# Fitting a helical minibinder to an IraD/Gp25-like domain

A protein surface that mixes charged and nonpolar groups poses a problem of compensation. Covering its hydrocarbon is favorable, but each polar group taken out of water needs a new partner. The site considered here, on a bacterial IraD/Gp25-like domain-containing protein, presented such a mixture: aromatic and aliphatic side chains on strands and helices, interspersed with arginines and bordered by loops bearing both kinds of charge.

Target sequence: MSTDKLGRGLRFPPVTREGFGWVEGAAAVEQSIRAILLTEPGERIARPSFGVGLRRFLFAPNSLELRTQIRAAVTEALERDEARIRLEAVTVNTDPREATVLRIALRYEILGEPGAHNLVFPFYLNGGA

Starting binder, 76 residues: MDFDYEFNKFLKYLKEQGLTEKELELYIRHYRHFLREIKELGLSEYDAINNFLDFMYQMSLIAELIIKEKRRRENQ

Modelled complex:
Amino acid sequence: MSTDKLGRGLRFPPVTREGFGWVEGAAAVEQSIRAILLTEPGERIARPSFGVGLRRFLFAPNSLELRTQIRAAVTEALERDEARIRLEAVTVNTDPREATVLRIALRYEILGEPGAHNLVFPFYLNGGA
Amino acid sequence: MDFDYEFNKFLKYLKEQGLTEKELELYIRHYRHFLREIKELGLSEYDAINNFLDFMYQMSLIAELIIKEKRRRENQ
């Protein structure tokens, strides 16, 4: 499988009820957040610092130190790369059923709009050691 | 989209790249977890597809590093 055939890796534009393409408003912000979470710095030529860079964590043991490092990396990247939100909380917890899966939970508000938003993003580890 | 079909194509690719059956167990375990999660959450078809694409991208990241390391060892 060639990841280059799908542009920047395997990601496609999100699917909506109107078909493929970008969405607006809160959904567009969520898609941007997902992109930031999955992007490695250097993948965007015009924005080389963009992205969390989760690849460096894939082979680490699932420890409190790892989860703390991921939380910090996610917080820093979202505050840098997604200007439309006020990030209220980032937590990183082990999935209750699978020790190799981390749940990255975000709570945020979109600037200029009332209401809190929540996103839980699964991060799959290689299994440690 | 047929998730099983796409995932099984990915597993065949990994086996062709030299991953052992034991190494493939991680991906299968993650895929079972993914399927359970989307079923329990009751996601729309659109949300399930988007989550599957994110899942497959993450699997490819792990696989890329594993395959790169195997090639490095073979070339030393």
């Amino acid at each position: 499988m060639s990841t280059d055939k799908l542009g920047r890796g395997l990601r496609f534009p999100p699917v909506t009820r109107e078909g493929f393409g970008w969405v607006e408003g809160a959904a567009a912000v969520e898609q941007s957040i997902r992109a930031i979470l999955l992007t490695e710095p250097g993948e965007r030529i015009a924005r080389p610092s963009f992205g969390v860079g989760l690849r460096r964590f894939l082979f680490a043991p699932n420890s409190l130190e790892l989860r703390t490092q991921i939380r910090a990396a996610v917080t820093e990247a979202l505050e840098r790369d997604e200007a439309r939100i006020r990030l209220e909380a980032v937590t990183v917890n082990t999935d209750p059923r699978e020790a190799t899966v981390l749940r990255i939970a975000l709570r945020y508000e979109i600037l200029g709009e009332p209401g809190a938003h929540n996103l839980v993003f699964p991060f799959y580890l290689n299994g440690g050691a | 989209m047929d998730f099983d079909y796409e995932f099984n194509k990915f597993l065949k690719y990994l086996k062709e790249q030299g991953l052992t059956e034991k190494e493939l167990e991680l991906y299968i375990r993650h895929y079972r977890h993914f399927l359970r999660e989307i079923k329990e959450l009751g996601l729309s078809e659109y949300d399930a597809i988007n989550n599957f694409l994110d899942f497959m991208y993450q699997m490819s990241l792990i696989a890329e590093l594993i395959i790169k390391e195997k090639r490095r060892r073979e070339n030393q």

The binder met this site with its second and third helices. Each mutant was made from the current lead, initially the starting design, and compared with it. All structures and binding effects described here were computed, and would require experiments to confirm them.

## The helix faces around the target's aromatic strand

The sequence containing Ile62Phe was predicted to bind the target far more loosely. On helix 3, the binder's Ile62 had rested against target Leu58 and Asn126. Phenylalanine kept the asparagine contact but exchanged target Leu58 for Leu125, and binder Leu53 parted from target Phe12. The large, flat ring probably fitted poorly in a space suited to a compact, branched side chain.

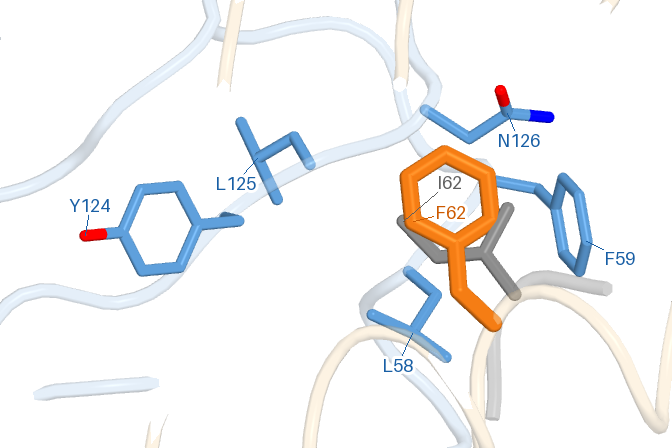
Ile62Phe, with the old side chain in gray, the new one in orange, and target Leu58, Phe59, Tyr124, Leu125 and Asn126 in blue. Here and below, any dashes link polar atoms that lie close in one sampled model; the text counts only contacts that most of the models share.

Phe34His, applied to the same binder, yielded a looser predicted complex. Both the old and new rings on helix 2 only grazed target Tyr124, so direct contact explained little. The binder shifted, however, and its Leu53 again left target Phe12. A more polar ring may have disturbed the packing that positioned the helices.

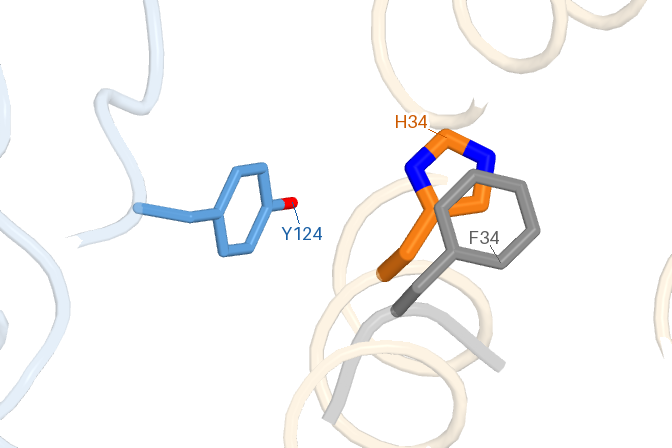
Phe34His beside target Tyr124.

Arg36Met was a probable wash in the calculations. The binder's Arg36, on helix 2, had lain against target Arg97, bringing like charges together. Methionine preserved the contact without the repulsion, while packing was lost between binder Arg29 and target Glu98 and between binder Leu53 and target Phe12. Any electrostatic relief was apparently small or offset, and the substitution was not kept.

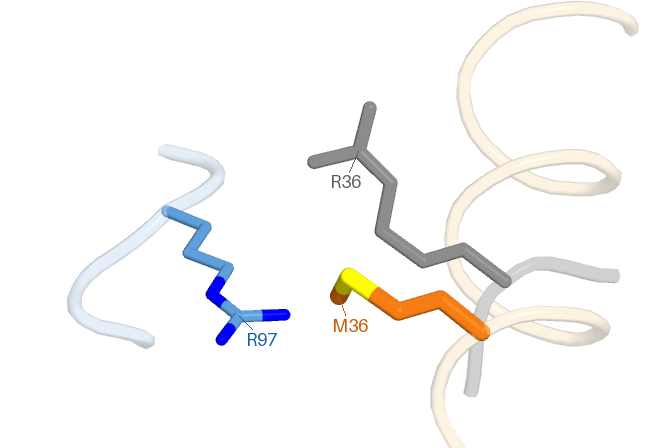
Arg36Met beside target Arg97.

When the binder took on Gln58Tyr, its predicted engagement with the target was severely impaired. From helix 3, Gln58 had nestled among target Leu38, Phe121, Phe123 and Tyr124 while hydrogen-bonding to the backbone of Pro122 and Tyr124. The mutant could not be placed reliably on the target. A glutamine amide can donate and accept hydrogen bonds along a strand edge, in a geometry that tyrosine probably could not reproduce.

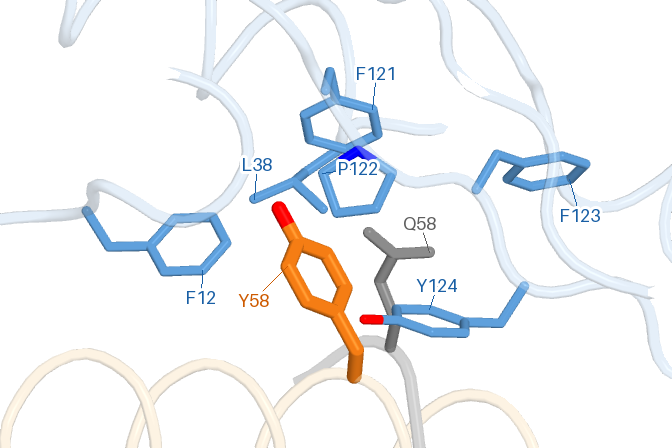
Gln58Tyr among target Phe12, Leu38, Phe121, Pro122, Phe123 and Tyr124.

The sequence containing Leu26Phe/Phe55Val was computed to bind much more loosely. Binder Leu26, on helix 2, had touched target Asn126, and binder Phe55, on helix 3, had leaned on target Tyr124. No dependable arrangement emerged for the mutant. Added bulk at the first position or lost aromatic surface at the second could have been responsible, but the pair did not separate these possibilities.

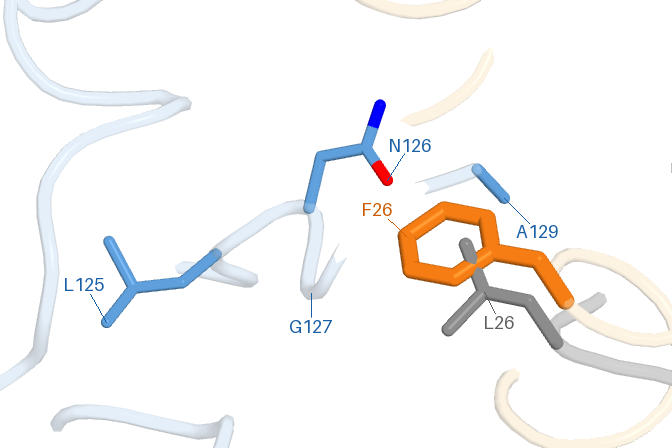
Leu26Phe near target Leu125, Asn126, Gly127 and Ala129.

Asn50Gln/Gln58Ile yielded a far looser binder in the prediction. On helix 3, Asn50 had contacted target Pro14 and Val15 and hydrogen-bonded to the valine's backbone. Glutamine lengthened that side chain, while isoleucine at binder position 58 removed the amide that had bonded to the target strand. The mutant's placement was uncertain, and either change might have cost a backbone attachment.

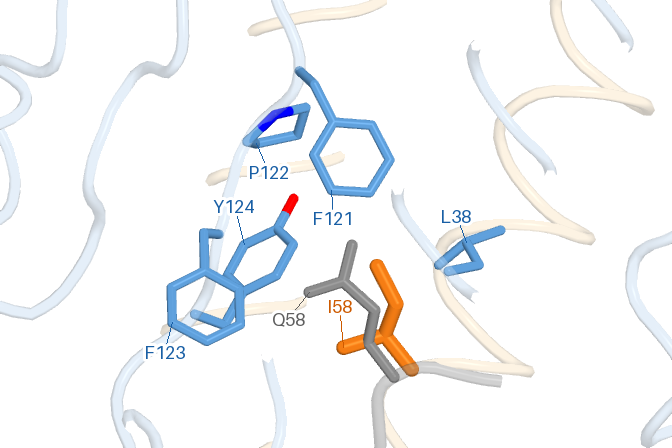
Gln58Ile among target Leu38, Phe121, Pro122, Phe123 and Tyr124.

For Leu53Trp, the computed verdict was probably no change. The binder's Leu53, on helix 3, had lain against target Phe12, whereas tryptophan found no consistent partner. That contact therefore seemed dispensable, and its loss was unlikely to explain the earlier setbacks. The current lead kept its leucine.

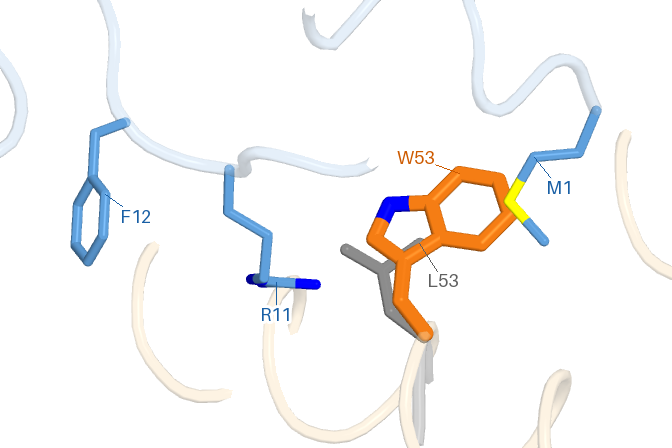
Leu53Trp near target Met1, Arg11 and Phe12.

With Met56Val, the binder's engagement was expected to be greatly impaired. Its Met56, on helix 3, had made no persistent contact with the target, yet the mutant had no well-defined binding mode. The contacts did not explain this result. Valine branches close to the backbone and favors helices less than methionine does, so the binder's own structure may have suffered.

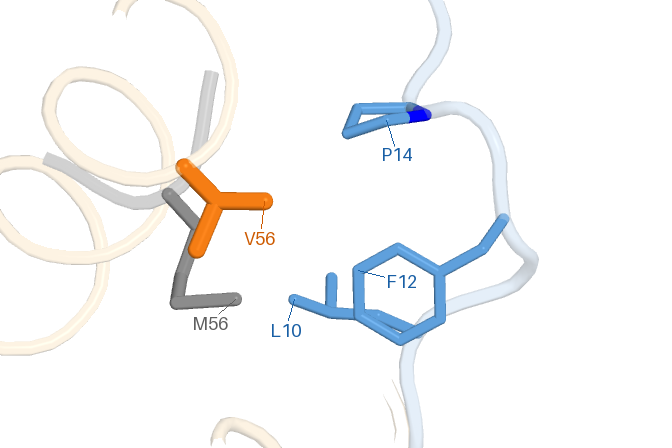
Met56Val near target Leu10, Phe12 and Pro14.

The sequence containing Gln58Trp bound far more loosely in the model, with no trustworthy position on the target. Tryptophan offers a hydrogen-bond donor, but it is bulky and lacks the carbonyl of glutamine. As with tyrosine, the likely difficulty was fitting beside target Leu38 and Phe121 while satisfying the backbone of Pro122 and Tyr124. The starting design remained the current lead.

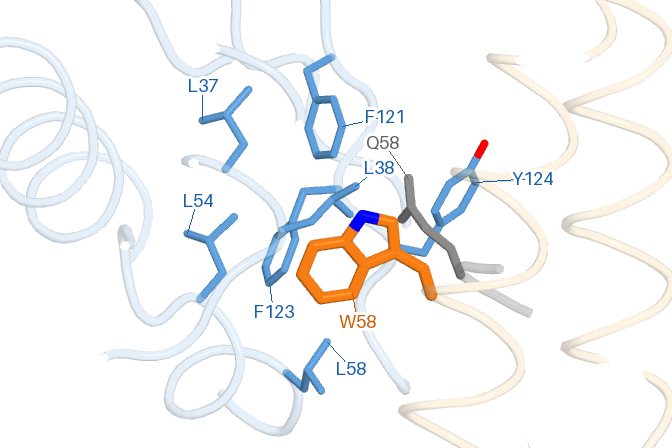
Gln58Trp among target residues including Leu38, Leu58, Phe121, Phe123 and Tyr124.

## Along helix 2

Glu37Phe yielded a tighter predicted binder and became the current lead. The binder's Glu37 had formed a salt bridge with target Arg103, but also sat near the like charge of target Asp95. Phenylalanine removed that repulsion and lay against target Arg103, Val120 and Pro122. A ring probably suited this patch because it could cover both the nonpolar side chains and part of the arginine.

The binder also moved. Its His33 reached target Tyr124, its Glu40 paired with target Arg103, and its Asn50 hydrogen-bonded to target Arg17. In exchange, its Tyr57 lost a hydrogen bond to target Glu43, and its Glu64 lost a salt bridge to target Arg55.

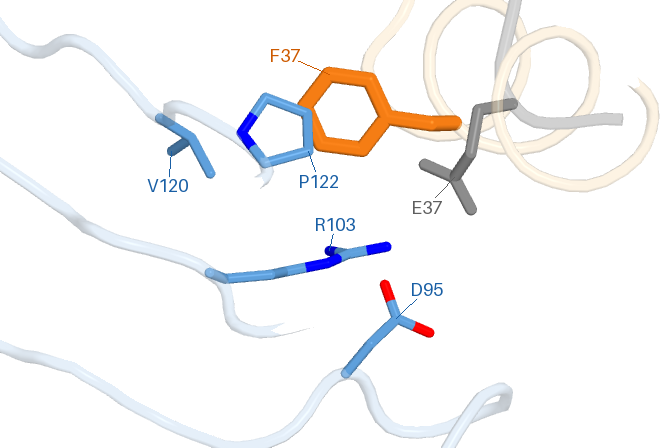
Glu37Phe with target Asp95, Arg103, Val120 and Pro122.

Glu23Ile, made in this new background, was a probable large impairment to modelled binding. The binder's Glu23, on helix 2, had no regular partner on the target, and the mutant could not be positioned with confidence. The contacts gave no explanation, although replacing a charge with a branched hydrocarbon might have unsettled the binder's fold.

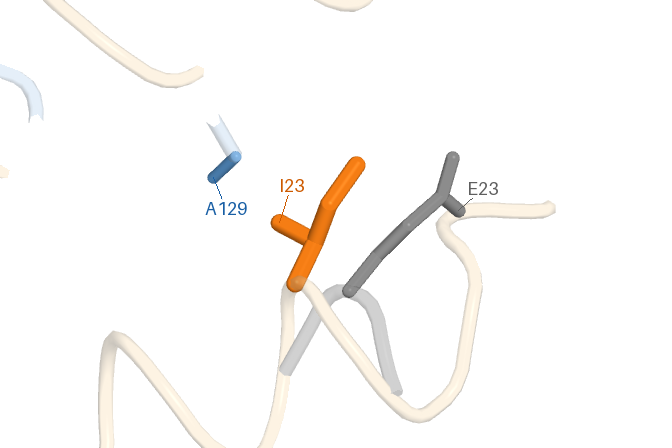
Glu23Ile, laid onto the earlier design's pose, near target Ala129.

When the binder took on Leu26Val, its predicted engagement was about preserved. Leucine had rested on target Asn126, which the shorter valine scarcely reached. Close packing there thus appeared to contribute little, although this did not show whether a larger residue would be tolerated. The current lead was unchanged.

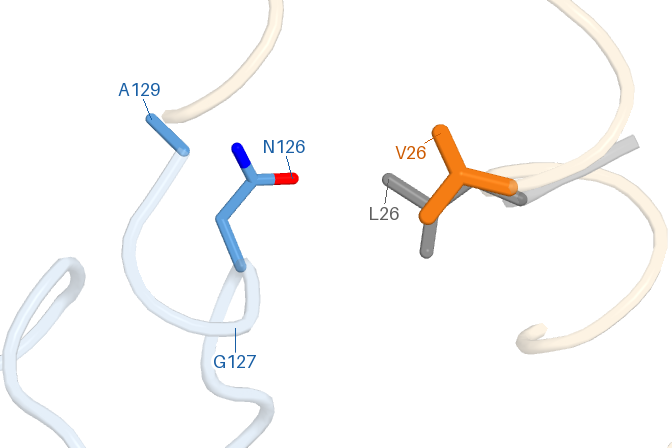
Leu26Val near target Asn126, Gly127 and Ala129.

## Along helix 3

The sequence containing Ile49Phe/Gln58Met was predicted to bind more loosely. At binder position 49, both side chains touched target Phe20. Methionine at position 58 retained the packing against target Leu38, Phe121, Phe123 and Tyr124, but made none of glutamine's backbone hydrogen bonds. Their loss was the likelier cause, given the other mutants at that position, though a contribution from Ile49Phe could not be excluded.

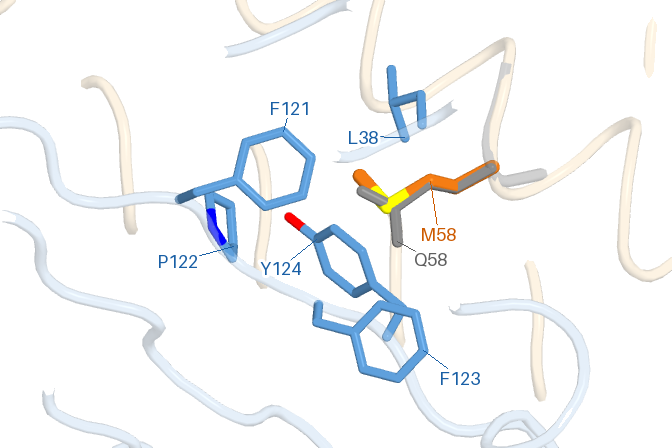
Gln58Met among target Leu38, Phe121, Pro122, Phe123 and Tyr124.

Tyr46Phe yielded a binder computed to be roughly equivalent to the current lead, and was not carried forward. In the current lead, Tyr46 lay against target Phe20 and Val23 and hydrogen-bonded to target Gln31. Without its hydroxyl, the ring kept no stable contact. These interactions apparently added little, perhaps because water could readily replace the hydrogen bond.

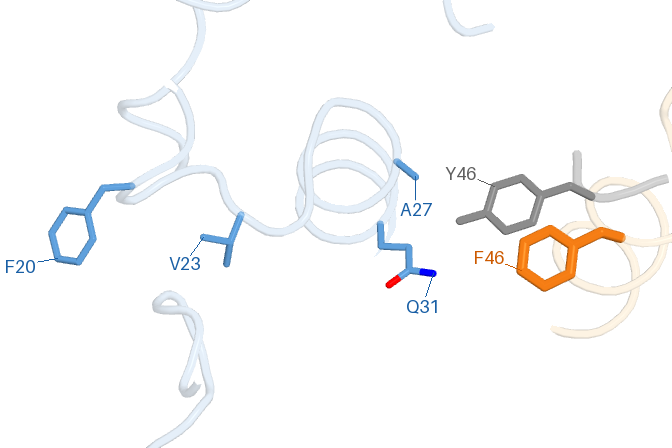
Tyr46Phe near target Phe20, Val23, Ala27 and Gln31.

Ile49Thr/Asn50Ile was a probable improvement in predicted binding, and both substitutions joined Glu37Phe in the current lead. Threonine gave up the contact that binder Ile49 had made with target Phe20. Binder Asn50 had hydrogen-bonded to target Arg17 and Gln31 and touched Phe20 and Arg34, whereas isoleucine touched only Arg34. The binder shifted, and its Glu40 lost a salt bridge to target Arg97.

These losses did not account for a gain. Isoleucine may have been cheaper to remove from water than asparagine, or better suited to a helix, but neither substitution was tested alone.

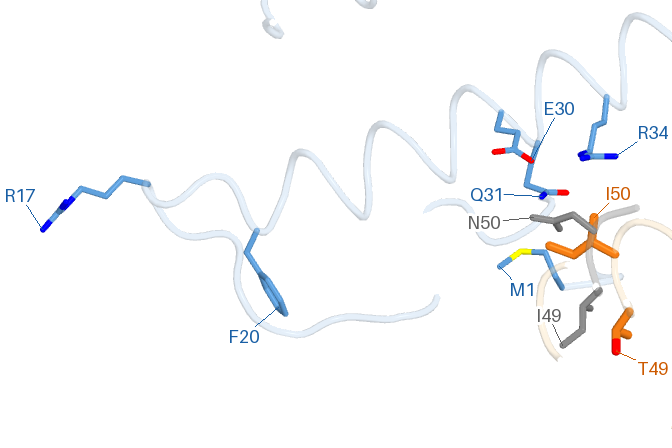
Ile49Thr/Asn50Ile with target residues including Arg17, Phe20, Glu30, Gln31 and Arg34.

When the binder took on Leu61Met, its expected engagement was enhanced, and this mutant became the current lead. Both side chains lay against target Arg55 and Leu58, but the binder settled differently. Its Tyr46 and Ile50 now reached target Phe20, and its Glu64 recovered the salt bridge to target Arg55. The flexible, unbranched methionine may have allowed helix 3 to seat better along its length.

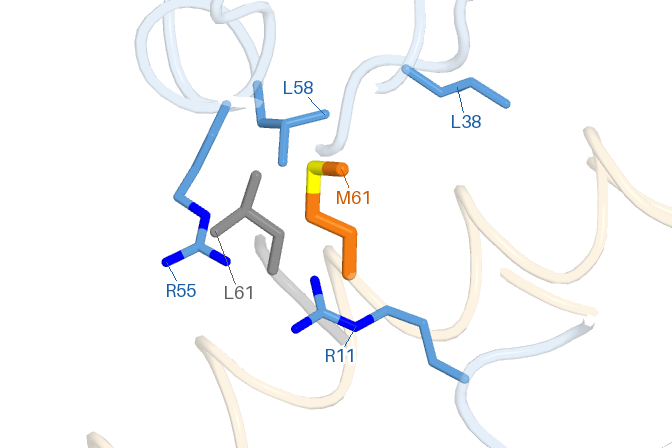
Leu61Met with target Arg11, Leu38, Arg55 and Leu58.

## Across the target's strands

The sequence containing Phe37Asp was predicted to bind more loosely. Aspartate formed a salt bridge with target Arg103 in place of the ring's packing against Arg103, Val120 and Pro122. As the binder moved, its His33 lost both packing and a hydrogen bond with target Tyr124, and its Glu40 parted from target Arg103. New contacts from binder Tyr57 to target Glu43 and from binder Gln58 to target Tyr124 evidently did not compensate. Together with the original glutamate, this suggested that the patch preferred a ring to an acid.

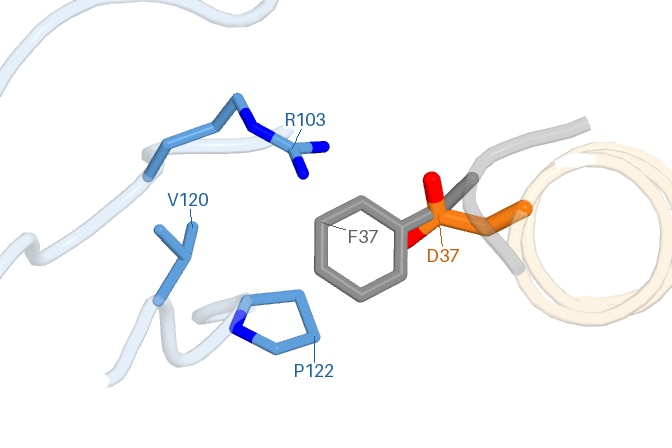
Phe37Asp with target Arg103, Val120 and Pro122.

Phe37Thr/Asp54Gly yielded a much looser binder in the calculations. Threonine at binder position 37 made no lasting contact. On helix 3, Asp54 had paired with target Arg34 and rested against Leu38 and Phe121, whereas glycine merely brushed target Phe12. In the shifted complex, binder Gln58 gained packing with target Tyr124, but binder His33 and Glu40 again lost target Tyr124 and Arg103, respectively. The missing ring, the missing salt bridge and glycine's flexibility could all have contributed.

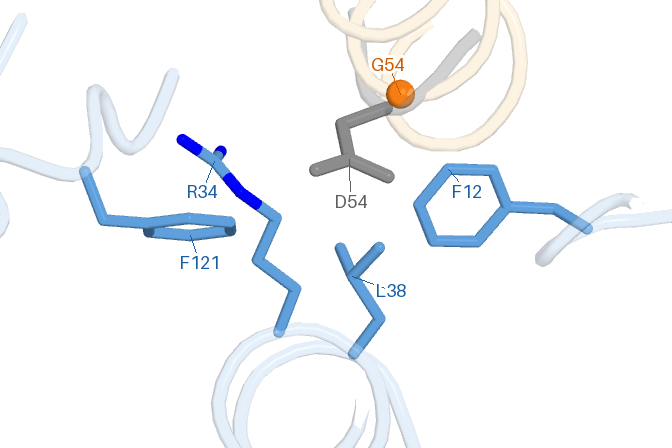
Asp54Gly with target Phe12, Arg34, Leu38 and Phe121.

For Phe55Asn, the prediction was a probable severe impairment. The binder's Phe55 had pressed against target Tyr124, and with a small polar amide in its place no reliable complex emerged. This agreed with the earlier double mutant containing Phe55Val, and suggested that the ring supported the interface, the binder's own core, or both.

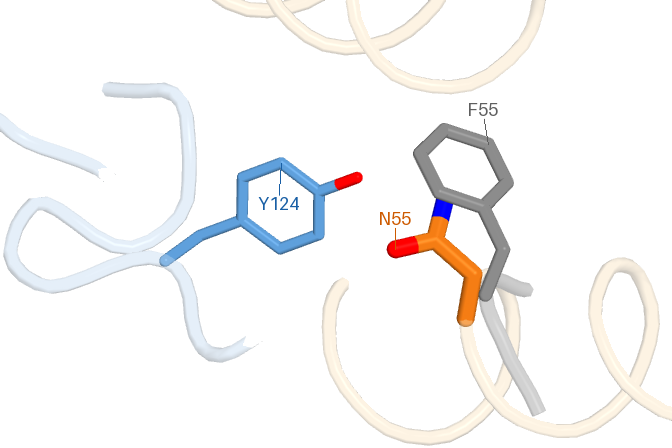
Phe55Asn beside target Tyr124.

## The interface as a whole

The best design was Glu37Phe/Ile49Thr/Asn50Ile/Leu61Met. It was predicted to bind far better than the starting design, and its interface was modelled with confidence.

Final sequence: MDFDYEFNKFLKYLKEQGLTEKELELYIRHYRHFLRFIKELGLSEYDATINFLDFMYQMSMIAELIIKEKRRRENQ

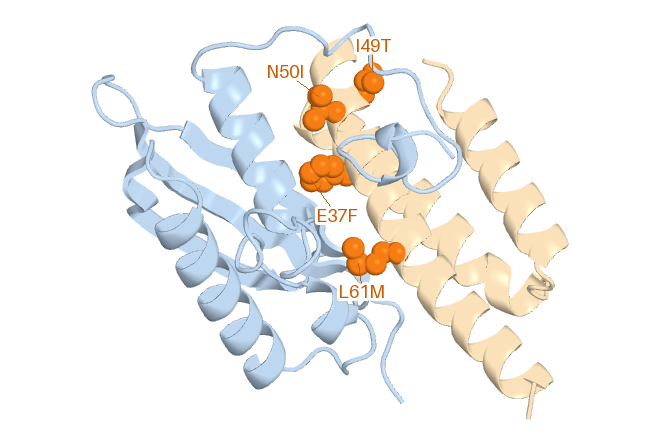
The final complex, with the target in pale blue, the binder in pale orange, and side chains that differ from the start as orange spheres.

The predictions favored a binder that satisfied both the backbone and the side chains of the target strand from Val120 to Tyr124. That meant glutamine at binder position 58 for backbone hydrogen bonds, phenylalanine at 55 against target Tyr124, and phenylalanine at 37 over target Arg103, Val120 and Pro122. Along helix 3, they favored methionine at 61 against target Arg55 and Leu58, and threonine at 49 with isoleucine at 50 as a pair, both touching target Phe20 in the final model. Isoleucine was preferred to phenylalanine at 62. Aspartate at 54, opposite target Arg34, seemed worth keeping, although it was changed only in a double mutant.

Binder positions 26, 36, 46 and 53 each tolerated a single substitution without benefit. The predictions argued against replacing the amide at 58 with an aromatic or nonpolar group, placing an acid at 37, or shrinking the ring at 55. They also favored retaining binder Glu23, Phe34 and Met56, where the substitutions tried were costly even though the original residues made little or no contact with the target.